Scientist: The target is UPF0235 protein VR73_04485, from Gammaproteobacteria.

Target sequence: MYRASDTQTVSFVATDRGNLLLHCHIQPKASRDAIVGIHDGRLKVQVASPPLDGKANEQLIRFLAKTLGVAKSRVTLVRGHSSRFKTLLIDGLDRLPDDFPCQP

Starting antibody Fv, numbered sequentially along each chain: VH: QVQLVQSGGGLVQPGGSLRVSCAASGFTFSDYFMDWVRQAPGKGFEWVGRSGSESLDYTTEYAASVRGRFTISRHTSEDLLYLELNTVKTEDTAVYFCARILILEGAGYMNGGVLDIWGQGTMVTVSS VL: DIQMTQSPSSVSASVGDRVIITCRASQGVFNFLAWYQQKPGRAPRLLIYDASNLQSGVPSRFSGRGSGTEFTLTINSLQPEDFATYYCQQDLRLPLTFGGGTKVEIK

Structure prediction before any mutation:
């Protein structure tokens, strides 16, 4: 349930041995970077960058690292490099911070 | 119909160089991440490196054991993937495979990656 | 780097036997685990991805399960063409890393 089609994602967060996955639905070309809710089991994230795969992904990583309060190097895009459905791995995080904008 | 056909390889002395080639057919080569993986005689597999797709401007990644010595590149108009082995060592002796990273419908690319199509392998022997 | 350990290193079995191969990861890899079959002198063949998803064209006697750090490949009724070496591979992080292999031999 961690990877594959949209129909197999049941929660936007998964944890495993001190690491965390975020399953996201990305909306590029937004006016600002923002977490805007949960839809179909994915965290909906707006990104202010143009729809360039590399730049949009870098912007997303930076935004999520800042929002999670972790160094950018701890956030890795592991699925969905050219898809609006993306999965990010956060090293050394076993739960979302209490002040994270959305909770499962 | 989807296939990877390899060529090159052979015997090289330590400190030398050679190039292994991988010809893709039956799929849109520029859409896929392409990896090199090696298997020393009688051993398991070691990941060597990756060429990203056209959408990532074909950026490359390397295993620590080969970084700075090996180069991965593509000839995009001919659907060829290259591995240039430079400053080779005896521990580089292996069968070298090129492989394609699986793309899952709806999920997009896999950053880590699962290797769904493999070339036939090319033997590289480093011996003095 | 995530180290992958397979057991057993070899198994002797007869046609019709059920064979179970175990793979352990040094860190949790969620379900980011693939299985490959390799016959001597040949390239590997992908059998299973995401721990349990059968690749197209792979017989249903192959199945995989597990998550986190422990995974199994099961061959439910061994056939003559299944005598080969089997490898697990994690694909959570680069470098991709493989188990040491399990050779399935005729008894």
């Amino acid at each position: 349930m961690y990877r594959a089609s949209d129909t197999q994602t049941v929660s936007f967060v998964a944890t495993d041995r001190g690491n965390l996955l975020l399953h996201c639905h990305i909306q590029p070309k937004a006016s600002r970077d923002a977490i805007v809710g949960i839809h179909d089991g994915r965290l909906k994230v707006q990104v202010a960058s143009p729809p360039l795969d590399g730049k949009a992904n870098e912007q997303l990583i930076r935004f999520l690292a800042k929002t999670l309060g972790v160094a950018k190097s701890r956030v890795t895009l592991v699925r969905g490099h050219s898809s609006r459905f993306k999965t990010l791995l956060i090293d050394g995080l076993d739960r979302l911070p209490d002040d994270f904008p959305c909770q499962p | 119909q989807v296939q990877l056909v390899q060529s090159g390889g052979g015997l090289v002395q330590p400190g030398g160089s050679l190039r292994v080639s991988c010809a893709a057919s039956g799929f849109t080569f520029s859409d896929y991440f392409m990896d090199w993986v090696r298997q020393a005689p009688g051993k398991g597999f070691e990941w060597v490196g990756r060429s990203g797709s056209e959408s990532l401007d074909y950026t490359t990644e390397y295993a620590a054991s080969v970084r700075g010595r090996f180069t991965i590149s593509r000839h995009t108009s001919e659907d060829l993937l290259y591995l240039e082995l430079n400053t080779v060592k005896t521990e580089d002796t292996a069968v070298y495979f090129c492989a394609r990273i699986l793309i899952l419908e709806g999920a997009g690319y896999m950053n880590g990656g699962v290797l769904d199509i493999w070339g036939q392998g090319t033997m590289v022997t480093v011996s003095s | 780097d995530i180290q992958m350990t397979q057991s057993p290193s070899s198994v002797s079995a007869s046609v019709g036997d059920r064979v179970i191969i175990t793979c352990r990861a040094s860190q949790g890899v969620f379900n980011f685990l693939a299985w490959y079959q390799q016959k001597p002198g040949r390239a590997p063949r992908l059998l299973i991805y995401d721990a349990s998803n059968l690749q197209s064209g792979v017989p249903s006697r192959f199945s995989g399960r597990g998550s986190g750090t422990e995974f199994t490949l099961t061959i439910n009724s061994l056939q003559p063409e299944d005598f080969a070496t089997y490898y697990c591979q994690q694909d959570l992080r680069l470098p991709l890393t493989f188990g040491g292999g399990t050779k399935v031999e005729i008894k």

Colleague: Every structure and effect here comes from a computer prediction, and none is measured.

Scientist: Does the variant with H:Glu105Lys, H:Tyr109Trp and L:Phe30Tyr retain, exceed or fall short of the starting design's predicted binding?

Colleague: It falls far short, with no reliable pose. In CDR-L1, L:Phe30 ordinarily lies against target Tyr2, Ala14 to Asp16, Asn19 to Leu21, and Leu89. A hydroxyl may be hard to bury among those leucines. In CDR-H3, H:Glu105 has no steady contact and H:Tyr109 only a faint one, but any of the three could be responsible.

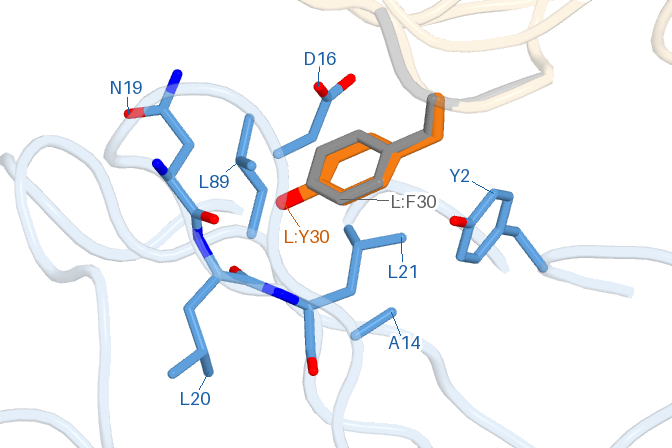
L:Phe30Tyr overlaid on the earlier pose near target Asp16, Leu21 and Leu89, with the old side chain gray, the new orange and target residues blue. Throughout, dashed lines are the polar contacts of just the one model drawn; the text counts only contacts that most of the models share.

Scientist: Does L:Phe32Asn leave predicted affinity intact?

Colleague: No, it drops sharply, and the complex becomes uncertain. L:Phe32 covers target Leu21, Val78 and Arg79. This substitution stands alone, so I infer that a small polar amide is a poor cover for that largely greasy patch.

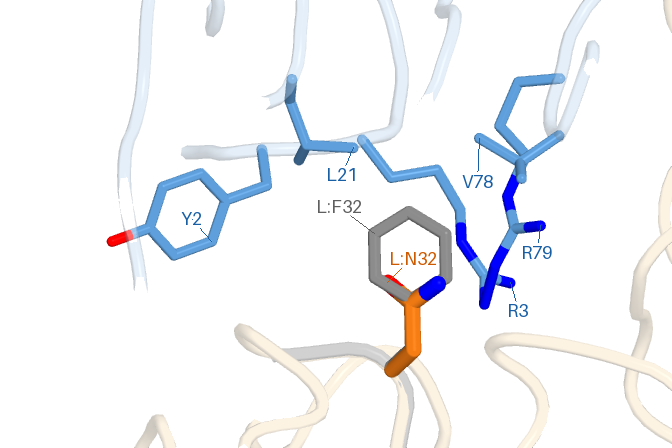
L:Phe32Asn overlaid on the earlier pose beside target Leu21, Val78 and Arg79.

Scientist: Any predicted benefit from H:Leu104Glu, L:Gly28Ser and L:Asn31Trp?

Colleague: None. They're a heavy liability, leaving no dependable pose. In the incumbent, H:Leu104 rests on target Arg3, L:Asn31 rests on Tyr2, and L:Gly28 grazes Asp16 and Arg17. The bulky tryptophan might crowd CDR-L1, though its effect isn't separable.

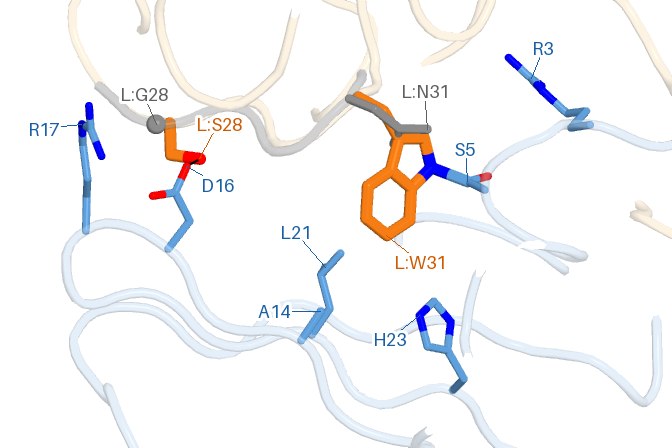
L:Asn31Trp and L:Gly28Ser with target Arg3, Asp16 and Arg17.

Scientist: Is modelled binding worse or better with H:Ser55Ala?

Colleague: Neither; it's about the same. This CDR-H2 serine only brushes target Asp53, and alanine brushes Asp53 and Ser82, so the hydroxyl seems dispensable here. Elsewhere, H:Asn111 loses its hydrogen bond to the target Leu77 backbone. The starting design remains the incumbent.

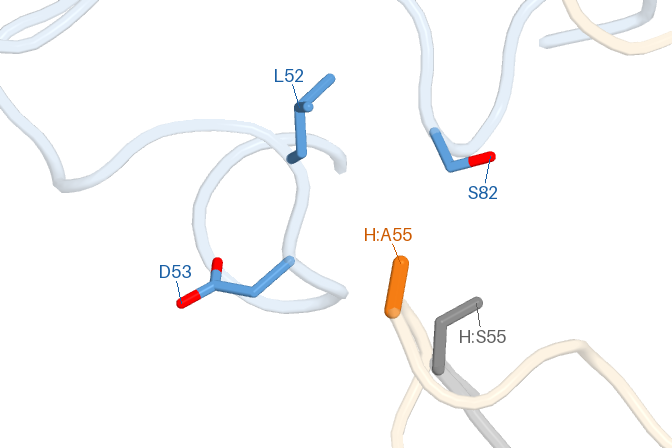
H:Ser55Ala near target Asp53 and Ser82.

Scientist: Is the binder improved by H:Tyr109Lys, L:Phe30Tyr and L:Leu92Glu?

Colleague: It appears not; predicted binding worsens greatly, and no convincing pose emerges. L:Leu92 in CDR-L3 and L:Phe30 both normally touch target Leu89. Adding a charge and a hydroxyl there could spoil a hydrophobic cluster, although the lysine may also contribute.

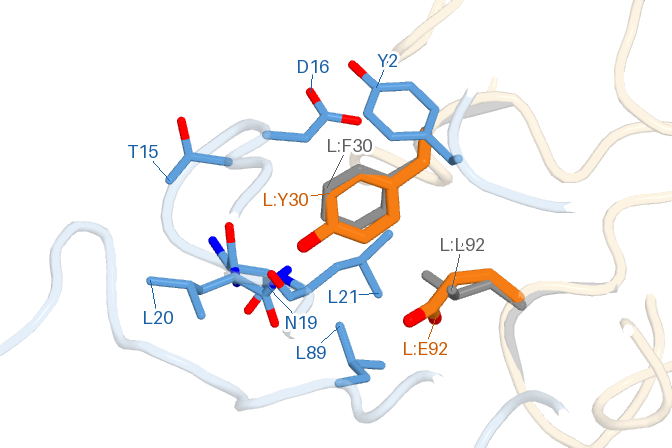
L:Phe30Tyr and L:Leu92Glu overlaid on the earlier pose near target Leu21 and Leu89.

Scientist: Tell me what H:Met110Pro, L:Phe32Asp and L:Asp91Tyr do to expected affinity.

Colleague: They lower it steeply, and the binder can't be placed reliably. Tyrosine cannot keep L:Asp91's salt bridges to target Arg3 and Arg79, and aspartate puts a charge where L:Phe32 meets Leu21 and Val78. Proline also constrains the backbone where H:Met110 skims Val78 and Arg79. Each is a plausible cost.

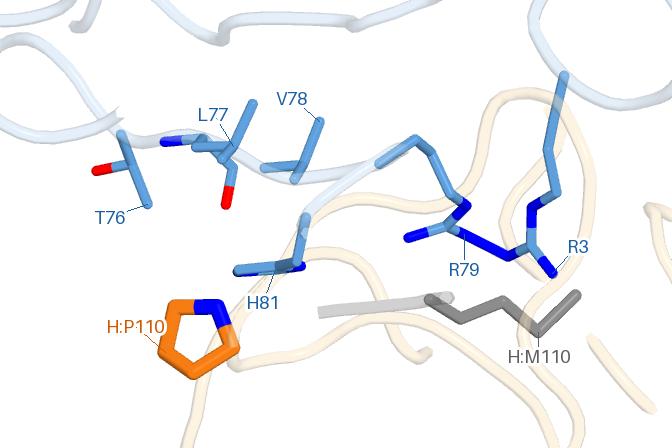
H:Met110Pro overlaid on the earlier pose near target Val78 and Arg79.

Scientist: How does the variant with H:Phe33Ser, L:Phe30Tyr and L:Phe32Asp compare with the incumbent?

Colleague: Its predicted binding falls far short, without a trustworthy pose. H:Phe33 in CDR-H1 normally leans on target His81, while the two light-chain rings share Leu21. All three sites become more polar, which probably weakens their packing.

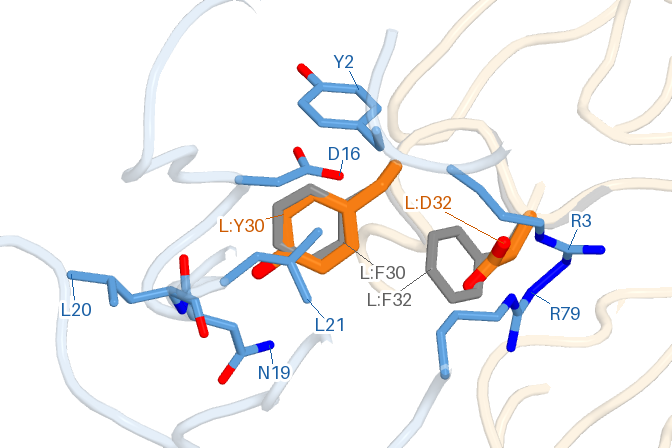
L:Phe30Tyr and L:Phe32Asp overlaid on the earlier pose near target Leu21 and Arg79.

Scientist: Does affinity survive H:Tyr109Ile, L:Phe30Gly and L:Asn31Ala?

Colleague: No, it's predicted to plunge, and the pose is unresolved. Glycine removes the whole L:Phe30 ring, and alanine trims the side chain touching target Tyr2. That lost surface seems likelier to matter than H:Tyr109's light touch on Arg79 to His81, but they change together.

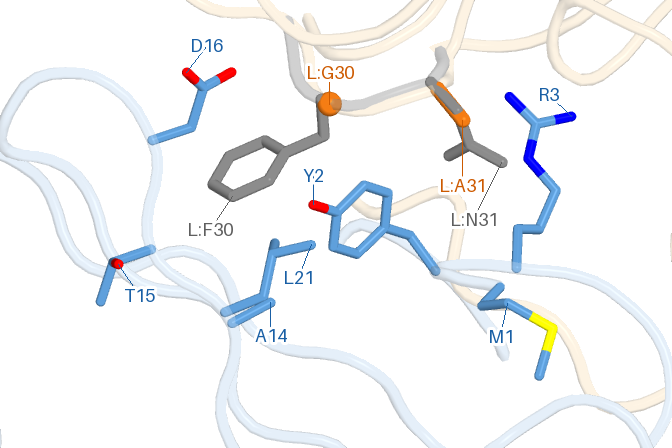
L:Phe30Gly and L:Asn31Ala overlaid on the earlier pose near target Tyr2, Asp16 and Leu21.

Scientist: Any benefit from H:Ala107Asp, H:Asn111Leu and L:Val29Ile?

Colleague: Yes, a predicted benefit, and this becomes the incumbent. H:107 leaves target Ala4 and lightly touches Ser83 and Phe85. H:111 trades its contact and hydrogen bond with Leu77 for packing on Arg79, whose long aliphatic stem can suit leucine. L:29 keeps its backbone hydrogen bond to Asp16, while L:Asp50 loses its salt bridge to Arg3. CDR-H3 may sit better this way, but no single substitution earns the credit.

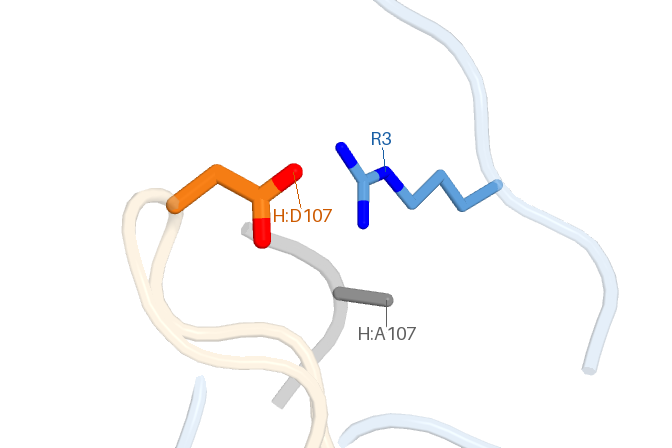
H:Ala107Asp near target Arg3, with the old binder overlaid on the new pose.

Scientist: Is binding worse or better with H:Ile101Glu?

Colleague: Better, by prediction, so it's carried forward too. Neither residue at this CDR-H3 position steadily touches the target, so direct contacts don't explain the gain. H:Leu111 does acquire a backbone hydrogen bond to target Arg79, suggesting an indirect effect on the loop's shape.

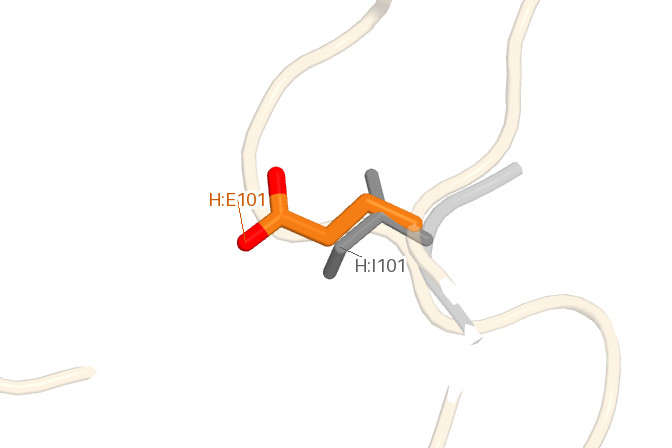
H:Ile101Glu, with no target residue near enough to draw.

Scientist: Is the new incumbent improved by H:Asp107Met, L:Gly28Tyr and L:Phe30Ser?

Colleague: It appears not; modelled binding is far worse, with no credible pose. H:Asp107 now rests on target Phe85, and L:Gly28 lies close to Asp16 and Arg17. Tyrosine adds bulk there, while serine probably leaves L:Phe30's hydrophobic site unfilled. The blame can't be divided.

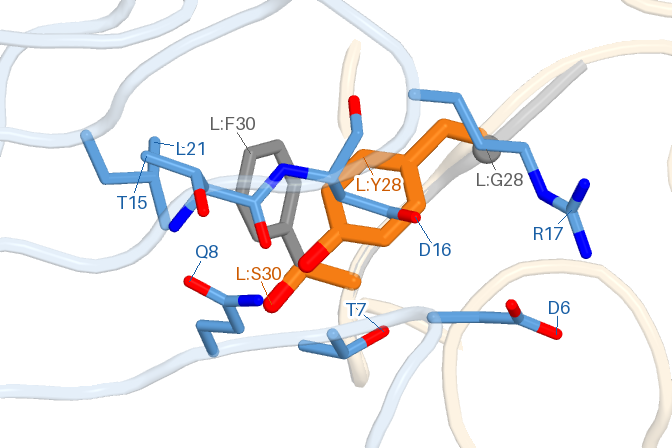
L:Phe30Ser and L:Gly28Tyr overlaid on the earlier pose near target Asp16, Arg17 and Leu21.

Scientist: What do H:Asp107Trp, L:Phe30Leu and L:Asp91Gln do to affinity?

Colleague: They lower it greatly in the prediction, and the placement is uncertain. Neutral glutamine forfeits the salt bridge to target Arg79, and tryptophan needs much more room beside Phe85. Leucine keeps L:30 hydrophobic but lacks the flat ring, which may matter too.

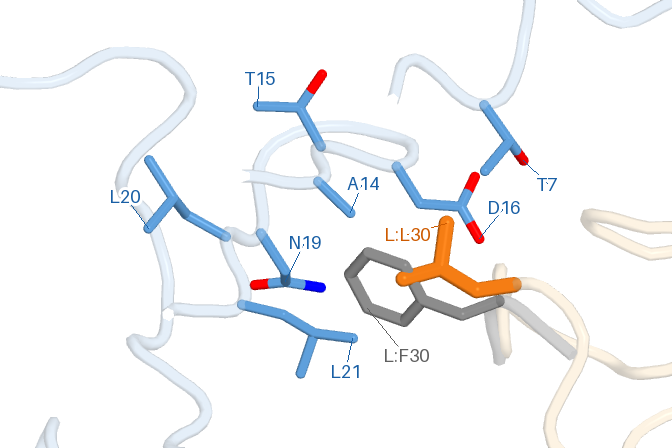
L:Phe30Leu overlaid on the earlier pose near target Ala14, Asp16 and Leu21.

Scientist: Does the variant with H:Met110Glu, L:Phe32Gln and L:Asp91Gln retain, exceed or fall short of the incumbent's binding?

Colleague: It's predicted to fall far short. H:Glu110 keeps the backbone hydrogen bond that methionine now makes to target Gly80, and adds packing and hydrogen bonds at His81 and Ser82. But L:Gln32 swaps packing on Leu21, Val78 and Arg79 for a hydrogen bond to Arg79, and L:Gln91 only grazes that arginine. The new hydrogen bonds apparently can't repay the lost hydrophobic cover and salt bridge.

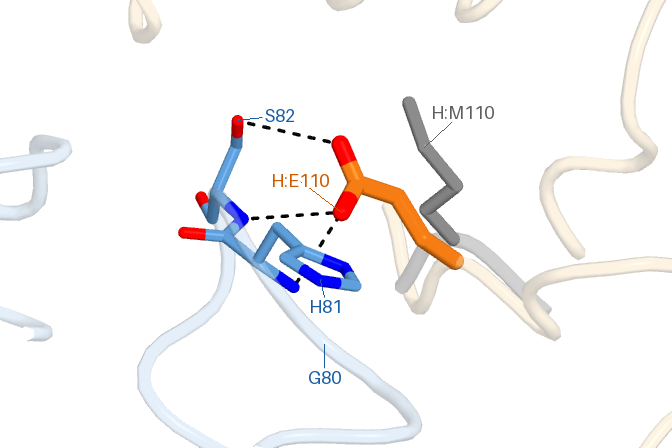
H:Met110Glu beside target Gly80, His81 and Ser82.

Scientist: Does L:Phe32Ile leave affinity intact?

Colleague: Yes, predicted affinity is about the same, and the incumbent stays. Isoleucine touches target Leu21, Val78 and Arg79 only lightly. L:Leu92 picks up contact with Val78, while H:Leu111 loses its backbone bond to Arg79. Set against the asparagine result, this suggests that L:32 needs nonpolar character more than a ring.

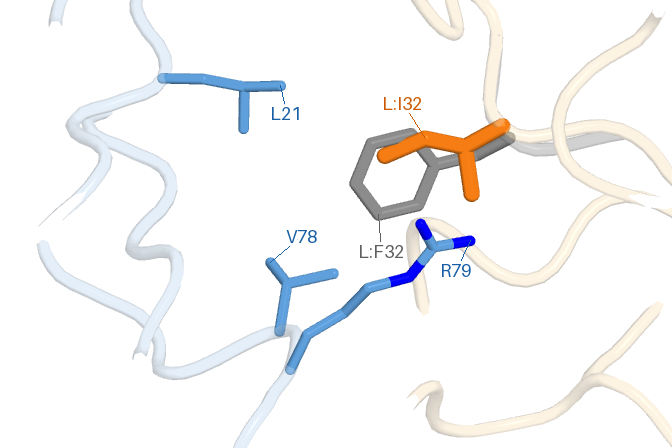
L:Phe32Ile beside target Leu21, Val78 and Arg79.

Scientist: Any benefit from H:Leu56Phe, L:Phe30Leu and L:Leu92Arg?

Colleague: None. They're a large predicted liability, and no firm pose results. H:Leu56 in CDR-H2 merely skirts target Gly54, Asn57 and His81. The other two both alter packing on Leu89, one shrinking and one gaining a charge, so I suspect them more, without proof.

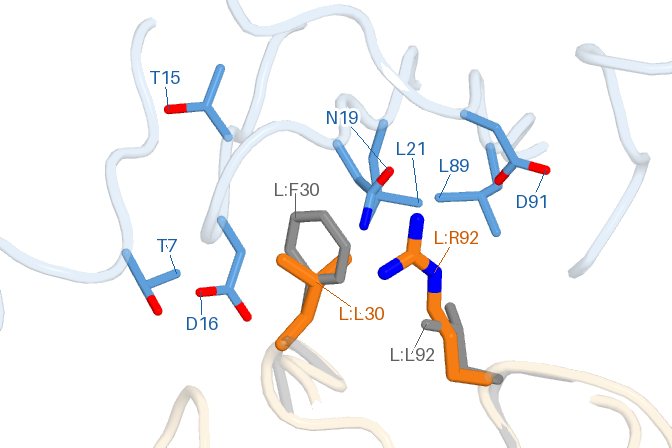
L:Phe30Leu and L:Leu92Arg overlaid on the earlier pose near target Leu21, Leu89 and Asp91.

Scientist: Is binding worse or better with H:Gly108Ser, H:Tyr109Leu and L:Phe30Asp?

Colleague: Much worse as modelled, with the pose in doubt. H:Gly108 just brushes target Ser83, but H:Tyr109 now lies against Arg79, Gly80 and Phe85 and hydrogen-bonds to Thr87, which leucine's side chain can't do. Aspartate at L:30 would also put a charge among the target's leucines and near Asp16. Either could be costly.

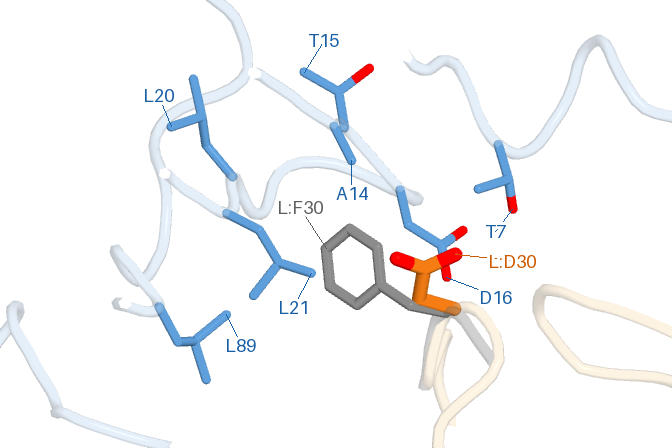
L:Phe30Asp overlaid on the earlier pose near target Asp16, Leu21 and Leu89.

Scientist: Is the binder improved by H:Phe33Ala, H:Gly108Ser and H:Tyr109Ser?

Colleague: It appears not; predicted binding worsens and the pose shifts. H:Ala33 loses target His81, H:Ser108 has no steady contact, and H:Ser109 merely grazes Ser83. H:Met110 loses its backbone bond to Gly80, though L:Asp50 regains packing and a salt bridge with Arg3. The two rings may help seat the heavy chain, but neither is tested alone.

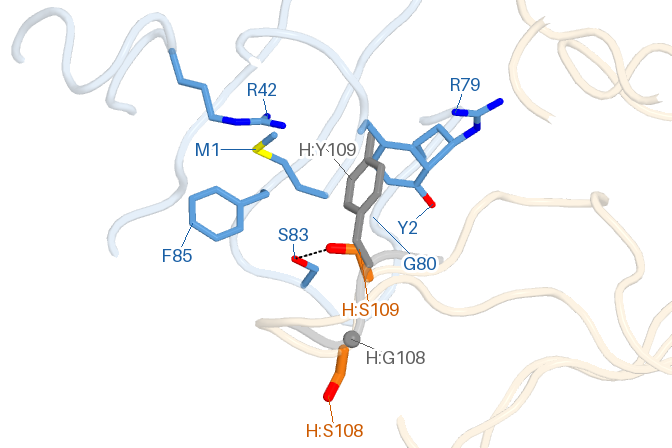
H:Tyr109Ser and H:Gly108Ser near target Arg79, Gly80, Ser83 and Phe85.

Scientist: Which design is best overall?

Colleague: The one carrying H:Ile101Glu, H:Ala107Asp, H:Asn111Leu and L:Val29Ile. Its predicted binding is far better than the starting design's, and its modelled interface is confident.

Final sequence: VH: QVQLVQSGGGLVQPGGSLRVSCAASGFTFSDYFMDWVRQAPGKGFEWVGRSGSESLDYTTEYAASVRGRFTISRHTSEDLLYLELNTVKTEDTAVYFCARELILEGDGYMLGGVLDIWGQGTMVTVSS VL: DIQMTQSPSSVSASVGDRVIITCRASQGIFNFLAWYQQKPGRAPRLLIYDASNLQSGVPSRFSGRGSGTEFTLTINSLQPEDFATYYCQQDLRLPLTFGGGTKVEIK

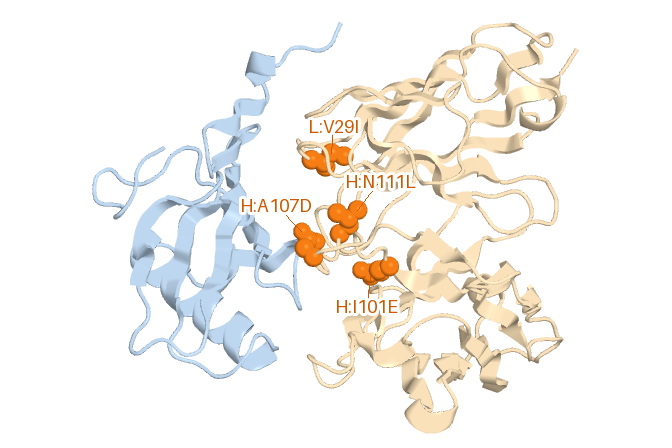
The whole final complex, with the target pale blue, the binder pale orange and side chains differing from the start as orange spheres.

Scientist: What does this target want from a binder?

Colleague: The predictions favor hydrophobic cover over target Leu21, Val78 and Leu89, from phenylalanine at L:30, phenylalanine or isoleucine at L:32, and leucine at L:92. Every variant replacing L:Phe30 does far worse, though always alongside other substitutions. Backbone hydrogen bonds from L:29 and L:30 to target Asp16 border that patch.

They also favor surrounding target Arg79, with salt bridges from L:Asp50 and L:Asp91, packing from H:Leu111, and backbone hydrogen bonds from H:110 to H:112 onto Arg79 and Gly80. Nearby, aromatic H:Tyr109 reaches target Phe85 and Thr87, H:Asp107 rests on Phe85, and H:Phe33 meets His81. Glutamate is preferred to isoleucine at H:101, seemingly indirectly. At the edge, L:Arg93 pairs with target Asp91.

The predictions argue against polar side chains at L:32 and, less directly, against replacing L:Phe30, neutralizing L:Asp91, charging L:92 or stripping the rings from H:33 and H:109.